# Tuning a minibinder against a bacterial DUF3806 domain-containing protein

The starting design, a 63-residue helical minibinder, lay against its target mainly through helices 1 and 3.

Target: MNQWEALASDFADRVAEMTGQHLDFTLASLAILDDLLDEWLHLSQVYGSERPDDLSRLVLPLVSYVGETLRHAYGGTWIERPSGPVLCIAQTIELDLRPLVQATLAQQHPPAFARLAAALDRELEDRLGE

Starting binder: PLSPEEEEEEEEEAAKLFLIFVMIRLGLFSDAQLEEFALSEEQEEIARSYGHRLFAARRARRR

The predicted pose of the binder on its target:
């Protein structure tokens, strides 16, 4: 088991413990993840006056889970780049998931990992049609 | 049996415990914060129960 699988599995196990929701590495689970994050961040705004502002430790677990889910769905490999790790899916698309996860945790936009998968489906369909 | 007002206060406390529980279980607290926000076994069970109830309700609303 590579480090990405291990980190993603650990994250999924903790989510199941905390919420009863099972993140099973399917594309459908990304909508579940979006809902979980949306609710948690909302509760944090309402009740979380004593929480730390720094969610940076959650970046790699989320990158790992989303990336592993996409890798399971489309095939792919993790590639080390000078900027950091990126996911190459279907041998054609390189994704740096870190900026997207960071922006989500900073609440610059709502969680949208299911929409990312939909966009990837369209891009892959277009490339295969060529 | 709790009054509606007392039920609301309990639910608010459970939500706050859930937020702390998430921070603990996802490893998001520093060592100093872990000492400050330590939860008892009872508090952890309250938090876990809240999380399971909250997302069970969201699952029912999805379809």
């Amino acid at each position: 088991m590579n480090q990405w699988e291990a980190l993603a599995s650990d994250f999924a196990d903790r989510v199941a413990e905390m919420t009863g929701q099972h993140l099973d590495f399917t594309l459908a689970s990304l909508a579940i993840l979006d809902d979980l994050l949306d609710e948690w961040l909302h509760l944090s705004q309402v009740y979380g006056s004593e929480r730390p502002d720094d969610l940076s430790r959650l970046v790699l677990p989320l990158v790992s889970y989303v990336g592993e889910t996409l890798r399971h769905a489309y095939g792919g490999t993790w590639i080390e780049r000078p900027s950091g790790p990126v996911l190459c899916i279907a041998q054609t698309i390189e994704l740096d998931l870190r900026p997207l996860v960071q922006a989500t945790l900073a609440q610059q936009h709502p969680p949208a990992f299911a929409r990312l998968a939909a966009a990837l489906d369209r891009e892959l369909e277009d490339r295969l049609g060529e | 049996p709790l009054s509606p007002e007392e039920e609301e206060e309990e639910e608010e406390e459970a939500a706050k415990l859930f937020l702390i529980f998430v921070m603990i279980r996802l490893g998001l607290f520093s060592d100093a914060q872990l000492e400050e926000f330590a939860l008892s076994e009872e508090q952890e069970e309250i938090a876990r129960s809240y999380g399971h109830r909250l997302f069970a309700a969201r699952r029912a609303r999805r379809r």

Helix 1 covered a largely hydrophobic stretch around target M18, W40, L43 and Y47. The following loop reached target P52 and R57, while helix 3 met target T19, Q21, D35 and E39.

All structures and outcomes here were computed, and no affinity was measured. Each variant was built on the baseline, the best design up to that point.

## K16R+L26F

Binder K16 rested on target Y47, and L26 sat among target F11, R14, M18 and L58. This variant was expected to fall far short of the baseline in binding. R16 added a salt bridge to target E50 and F26 kept leucine's neighbours, but binder F29 lost its backbone hydrogen bond to target R57. The larger ring may have nudged the loop.

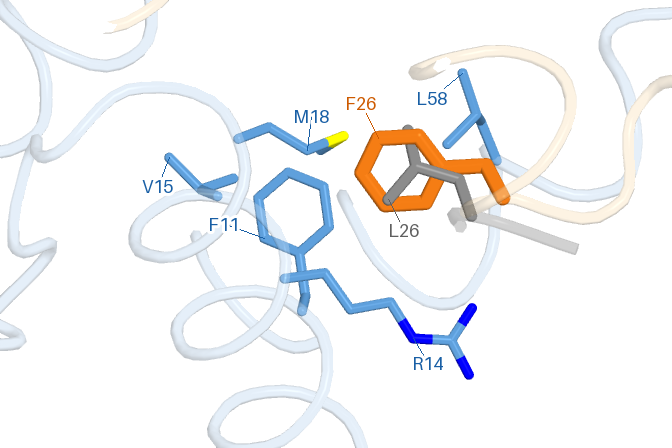
L26F near target F11, R14, M18 and L58, with the old side chain gray, the new one orange and target residues blue. Only one of the repeated predictions is pictured each time, with dashes for its possible hydrogen bonds; the text goes by what most predictions agree on, which may be fewer bonds.

## F21Y+L26F

Binder F21 touched target M18, and L26 lay beside target F11 and L58. The short version: likely no change in binding, so the baseline stayed. Both new rings kept the old partners. Backbone hydrogen bonds to target R14 and R57 disappeared, apparently at little net cost.

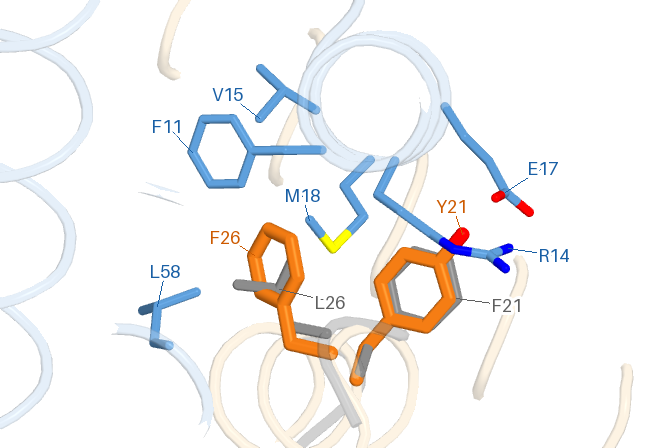
F21Y and L26F near target F11, R14, E17 and M18.

## V22A+F29Y

Binder V22 contacted target M18 and W40, while F29 leaned on target P52 and bonded through the backbone to R57. The pair was predicted to bind worse. A22 no longer reached target W40, and Y29 left target P52, suggesting a loss of hydrophobic contact.

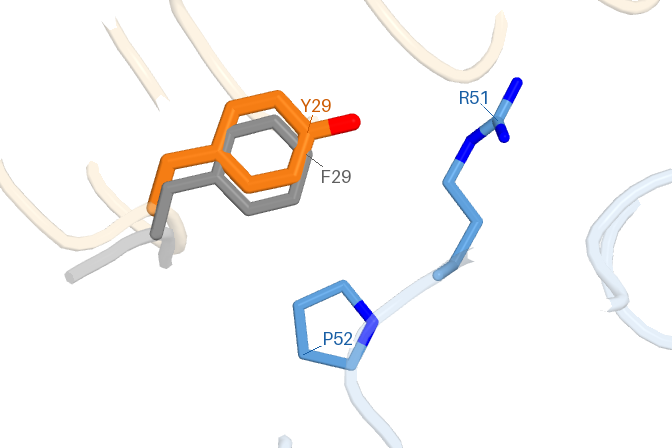
F29Y beside target R51 and P52.

## F21Y+F29Y

Binder F21 again started against target M18, and F29 against target P52. Predicted affinity came out higher, and this became the baseline. Y29 kept its predecessor's contacts and added a hydrogen bond to the backbone of target E50, while Y21 stayed on target M18. That bond plausibly helped, though neither change was tested alone.

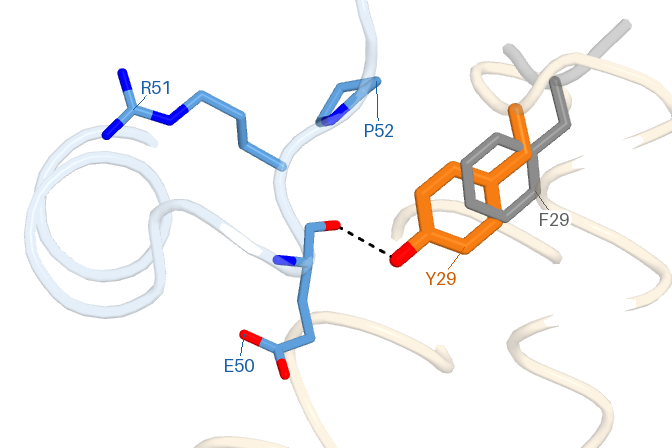
F29Y beside target E50, R51 and P52.

## F18W+L19F

Binder F18 touched target T19, W40 and L43, and L19 lay along target L43, S44, Y47 and E50. These changes likely made a looser binder. W18 hydrogen-bonded to the backbone of target M18 but left W40, which F19 now touched. Enlarging both neighbours at once may have crowded this patch.

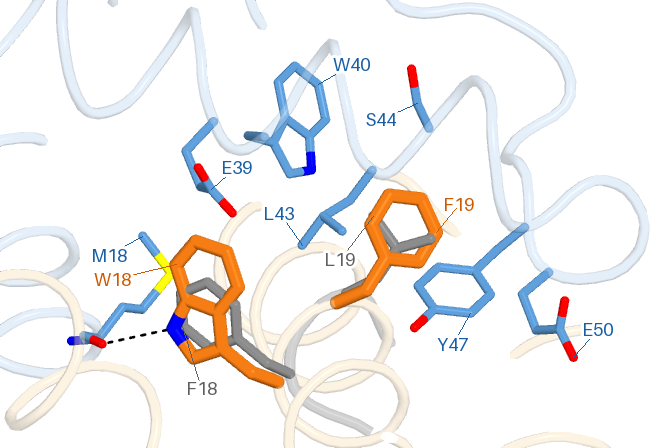
F18W and L19F around target M18, W40, L43 and Y47.

## E10A+K16R+L26F

Binder E10 had no lasting partner, K16 touched target Y47 and E50, and L26 met target F11, R14, M18 and W40. Binding was expected to fall short of the baseline. R16 formed a salt bridge with target E50 and F26 added target L58, while binder L19 lost target E50. The contacts did not clearly explain the decline.

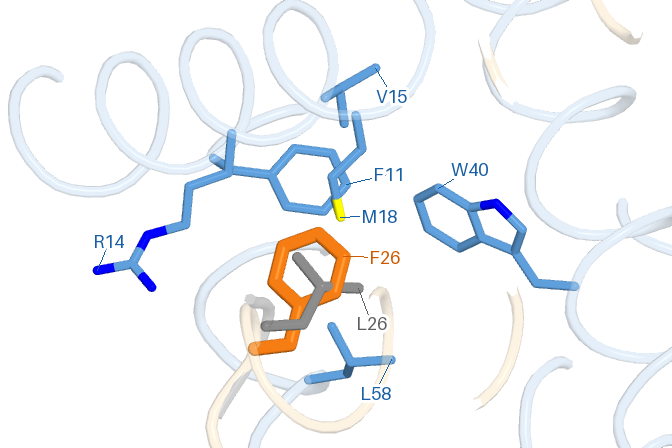
L26F among target F11, M18, W40 and L58.

## Y21K+L26A+L54F

Binder Y21 touched target M18, L26 sat between target F11 and W40, and L54 met target E39. In short, binding was likely far worse. No reliable bound arrangement emerged. Removing an aromatic ring and most of a leucine could have stripped the hydrophobic cover from target M18.

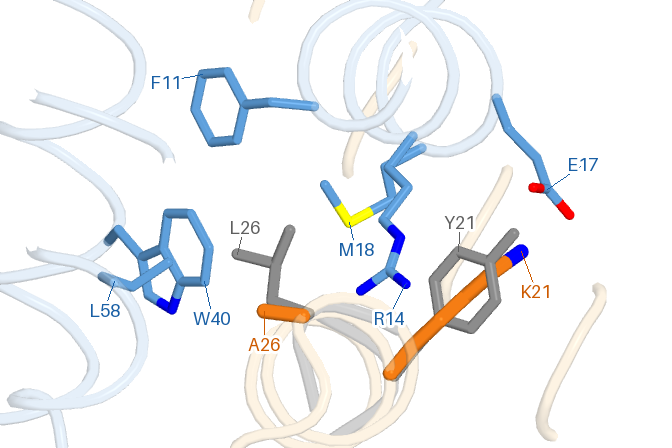
Y21K and L26A near target F11, E17, M18 and W40.

## E12K+F55Y

Binder E12 had a backbone hydrogen bond with target Y47, and F55 contacted target T19, Q21, L36 and E39. The model had this variant binding worse. K12 only grazed target Y47, and Y55 lost target E39. Either the charge reversal or a hydroxyl near nonpolar target L36 may have been responsible.

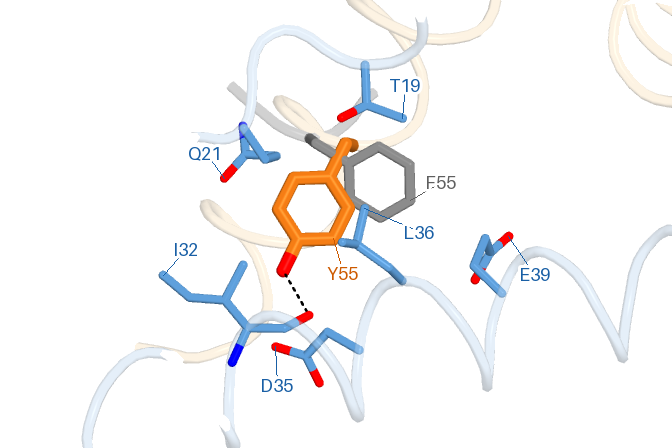
F55Y near target T19, Q21, L36 and E39.

## K16N+L26M+G51D

Binder K16 lay against target Y47 and E50, L26 against target F11, R14, M18 and W40, and G51 just brushed target M18 and T19. Computed affinity was far lower, with no trustworthy placement of the binder. Aspartate may have put bulk and charge where only glycine fitted, but the changes could not be separated.

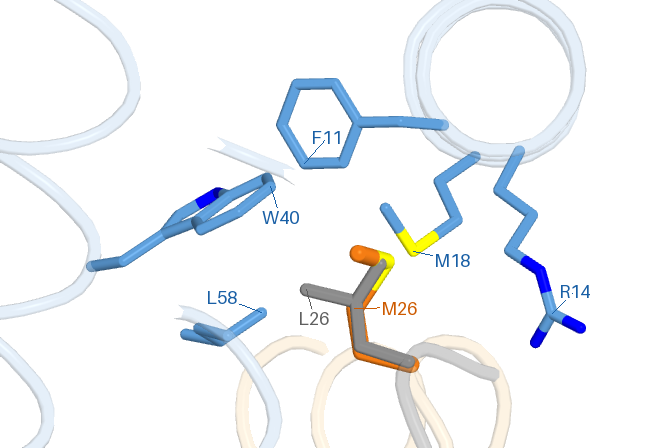
L26M among target F11, R14, M18 and W40.

## Y29M+F55D+R59H

Binder Y29 engaged target E50, P52 and R57, F55 covered target T19, Q21, L36 and E39, and R59 skimmed target Q21. The result was likely a far looser binder. M29 kept only the backbone bond, D55 touched only target Q21, and H59 had no stable partner. Losing both rings and placing an acid near target D35 and E39 probably hurt.

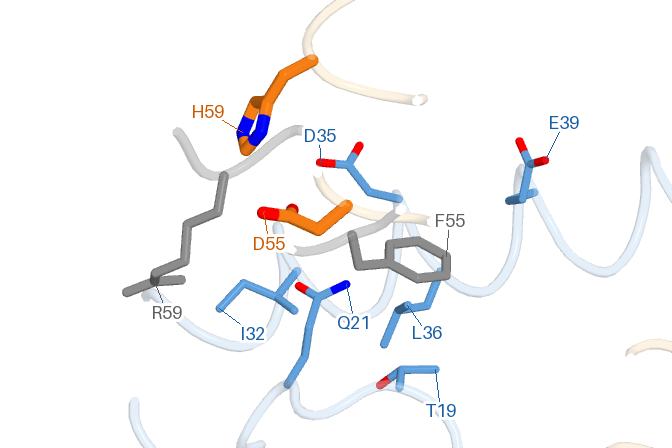
F55D and R59H near target Q21, D35, L36 and E39.

## L28Y+F37M

Binder L28 nestled against target P52, R57 and L58, and F37 touched target E50. This variant was expected to trail the baseline badly. Y28 hydrogen-bonded to the backbone of target D54 and L55 but left R57, and M37 lost its contact. Binder F18 also left target W40, so the bulkier loop may have shifted helix 1.

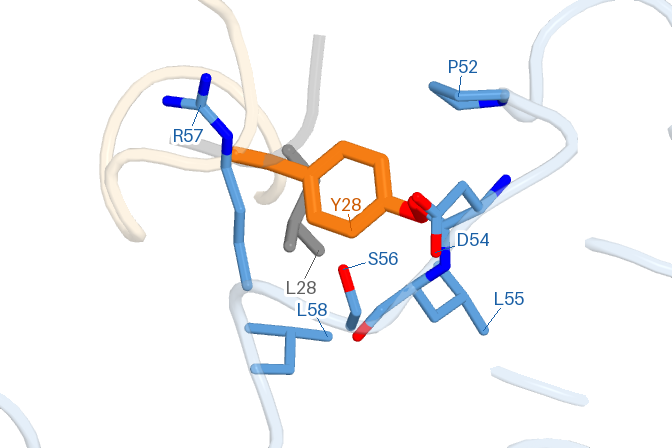
L28Y beside target P52, D54, L55 and L58.

## F18Y+G27L+L28R

Binder F18 met target T19, W40 and L43, G27 bonded through the backbone to target R57, and L28 touched target P52, R57 and L58. The short answer was likely far worse binding, with no dependable complex modelled. Leucine may have strained the glycine turn, and arginine could have been repelled by target R57.

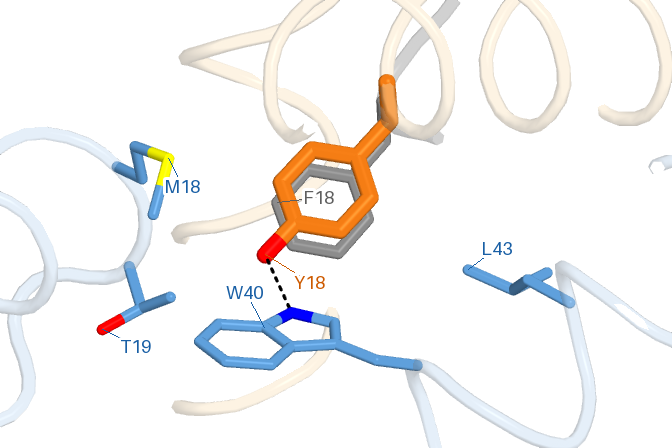
F18Y near target M18, T19, W40 and L43.

## F18W+M23N+F55M

Binder F18 sat against target T19, W40 and L43, M23 against target P52, and F55 against target T19, Q21, L36 and E39. Together the changes were predicted to improve binding, and all were carried forward.

W18 hydrogen-bonded to the backbone of target M18, reached L36 and E39, and this time kept W40. N23 hydrogen-bonded to target W40 and the E50 backbone, while M55 traded target E39 for D35. Well-placed polar groups within retained packing probably helped, though no single change could be credited.

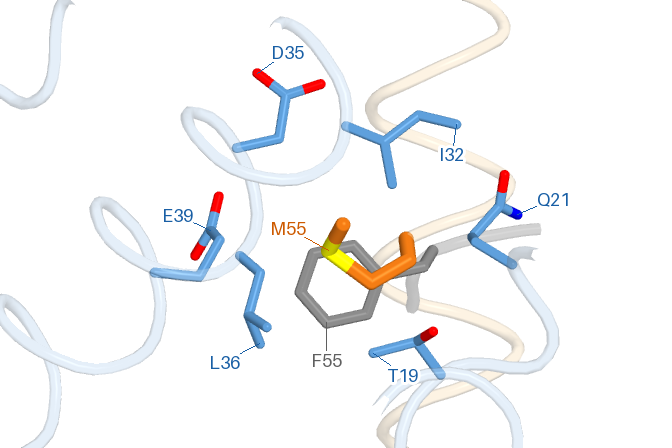
F55M near target T19, Q21, D35 and L36.

## A15Y+Q33E+M55Q

Binder A15 touched target L43, Q33 hydrogen-bonded to the backbone of target R51, and M55 contacted target T19, Q21, D35 and L36. Predicted affinity dropped sharply, and the binder could not be placed with confidence. Tyrosine may have been too large, glutamate cannot donate a side-chain hydrogen bond, and glutamine made position 55 more polar.

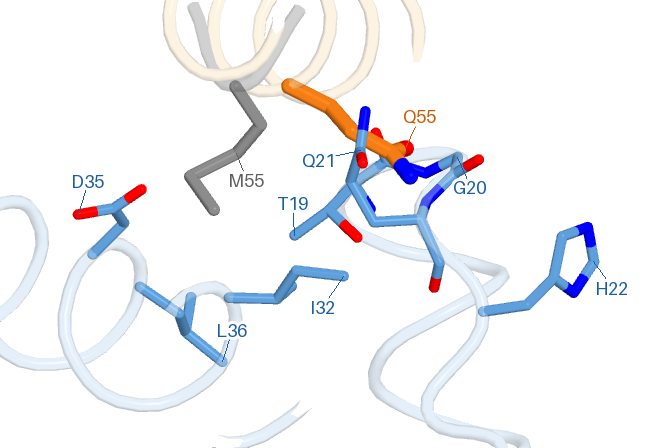
M55Q near target T19, Q21, D35 and L36, with the variant laid onto the earlier design's pose.

## I20R+L54M

Binder I20 touched target E50, and L54 touched target E39. These changes likely left binding neither tighter nor looser, and were not kept. R20 added a salt bridge to target E50, and M54 kept leucine's partner. An exposed ion pair competes with water, which may explain the lack of gain.

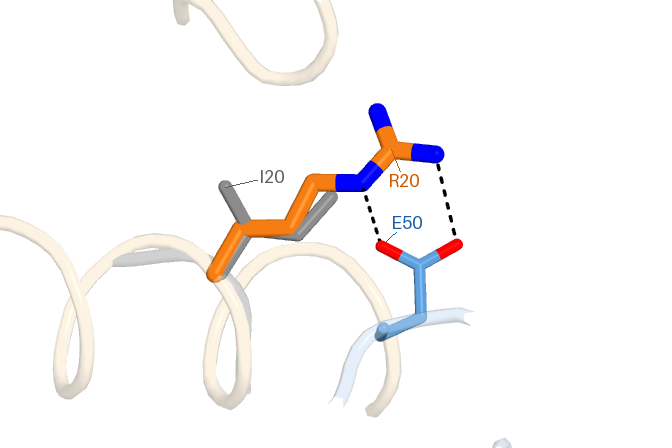
I20R beside target E50.

## G27D+R58Y

Binder G27 had its backbone bond to target R57, and R58 formed salt bridges with target D35, D38 and E39. The variant was expected to bind less well than the baseline. D27 gained a salt bridge to target R57, and Y58 hydrogen-bonded to target D35. Neither apparently made up for losing arginine's charge at that acidic patch.

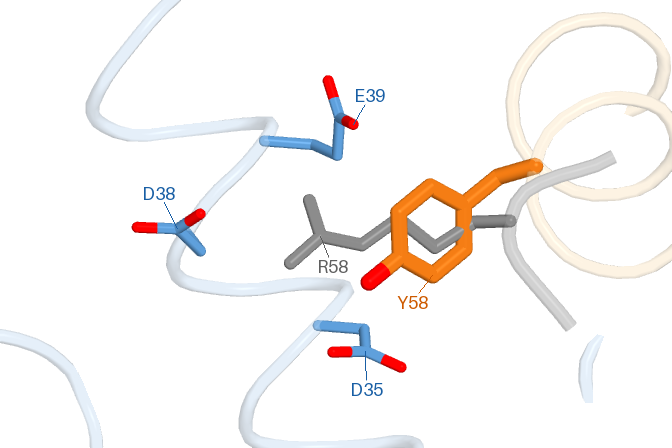
R58Y facing target D35, D38 and E39.

## N23I+R25D+G51L

Binder N23 hydrogen-bonded to target W40 and E50, R25 paired with target E17, and G51 lightly touched target M18 and T19. In brief, binding was likely far worse, and no convincing pose was found. Lost hydrogen bonds, an acid facing target E17 and crowding at position 51 were all plausible causes.

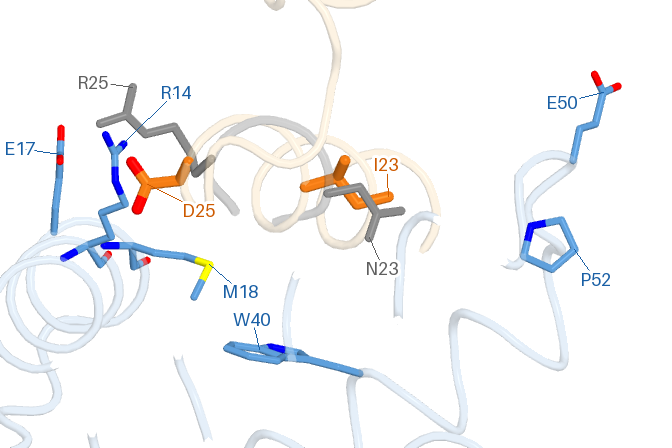
N23I and R25D near target E17, W40, E50 and P52.

## What the predictions favored

The best design carried F18W+F21Y+M23N+F29Y+F55M. Its modelled interface was confident, and it was predicted to bind far better than the start.

Final binder: PLSPEEEEEEEEEAAKLWLIYVNIRLGLYSDAQLEEFALSEEQEEIARSYGHRLMAARRARRR

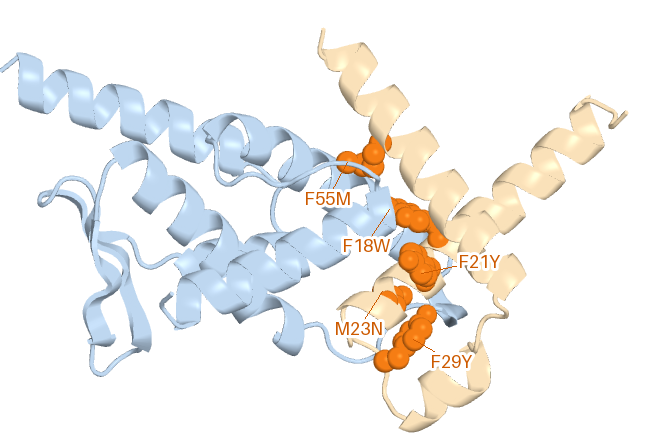
The final complex, with the target pale blue, the binder pale orange and side chains that differ from the start as orange spheres.

With changes always tested in groups, these preferences remained inferences. The predictions favored a hydrophobic core of binder W18, L19, V22, L26 and L28 over target M18, W40, L43 and L58, with methionine at binder 55 against target L36. They also favored hydrogen bonding around that core, from binder Y21 to target E17 and from binder N23 and Y29 to the target E50 backbone. Binder R25 and R58 supplied positive charge opposite target E17 and the D35, D38 and E39 patch.

Extra salt bridges to target E50 or R57 brought no predicted gain. The modelling argued against shrinking binder V22 or L26, enlarging L19 or L28, replacing G27 or G51, and putting acids at binder 25 or 55.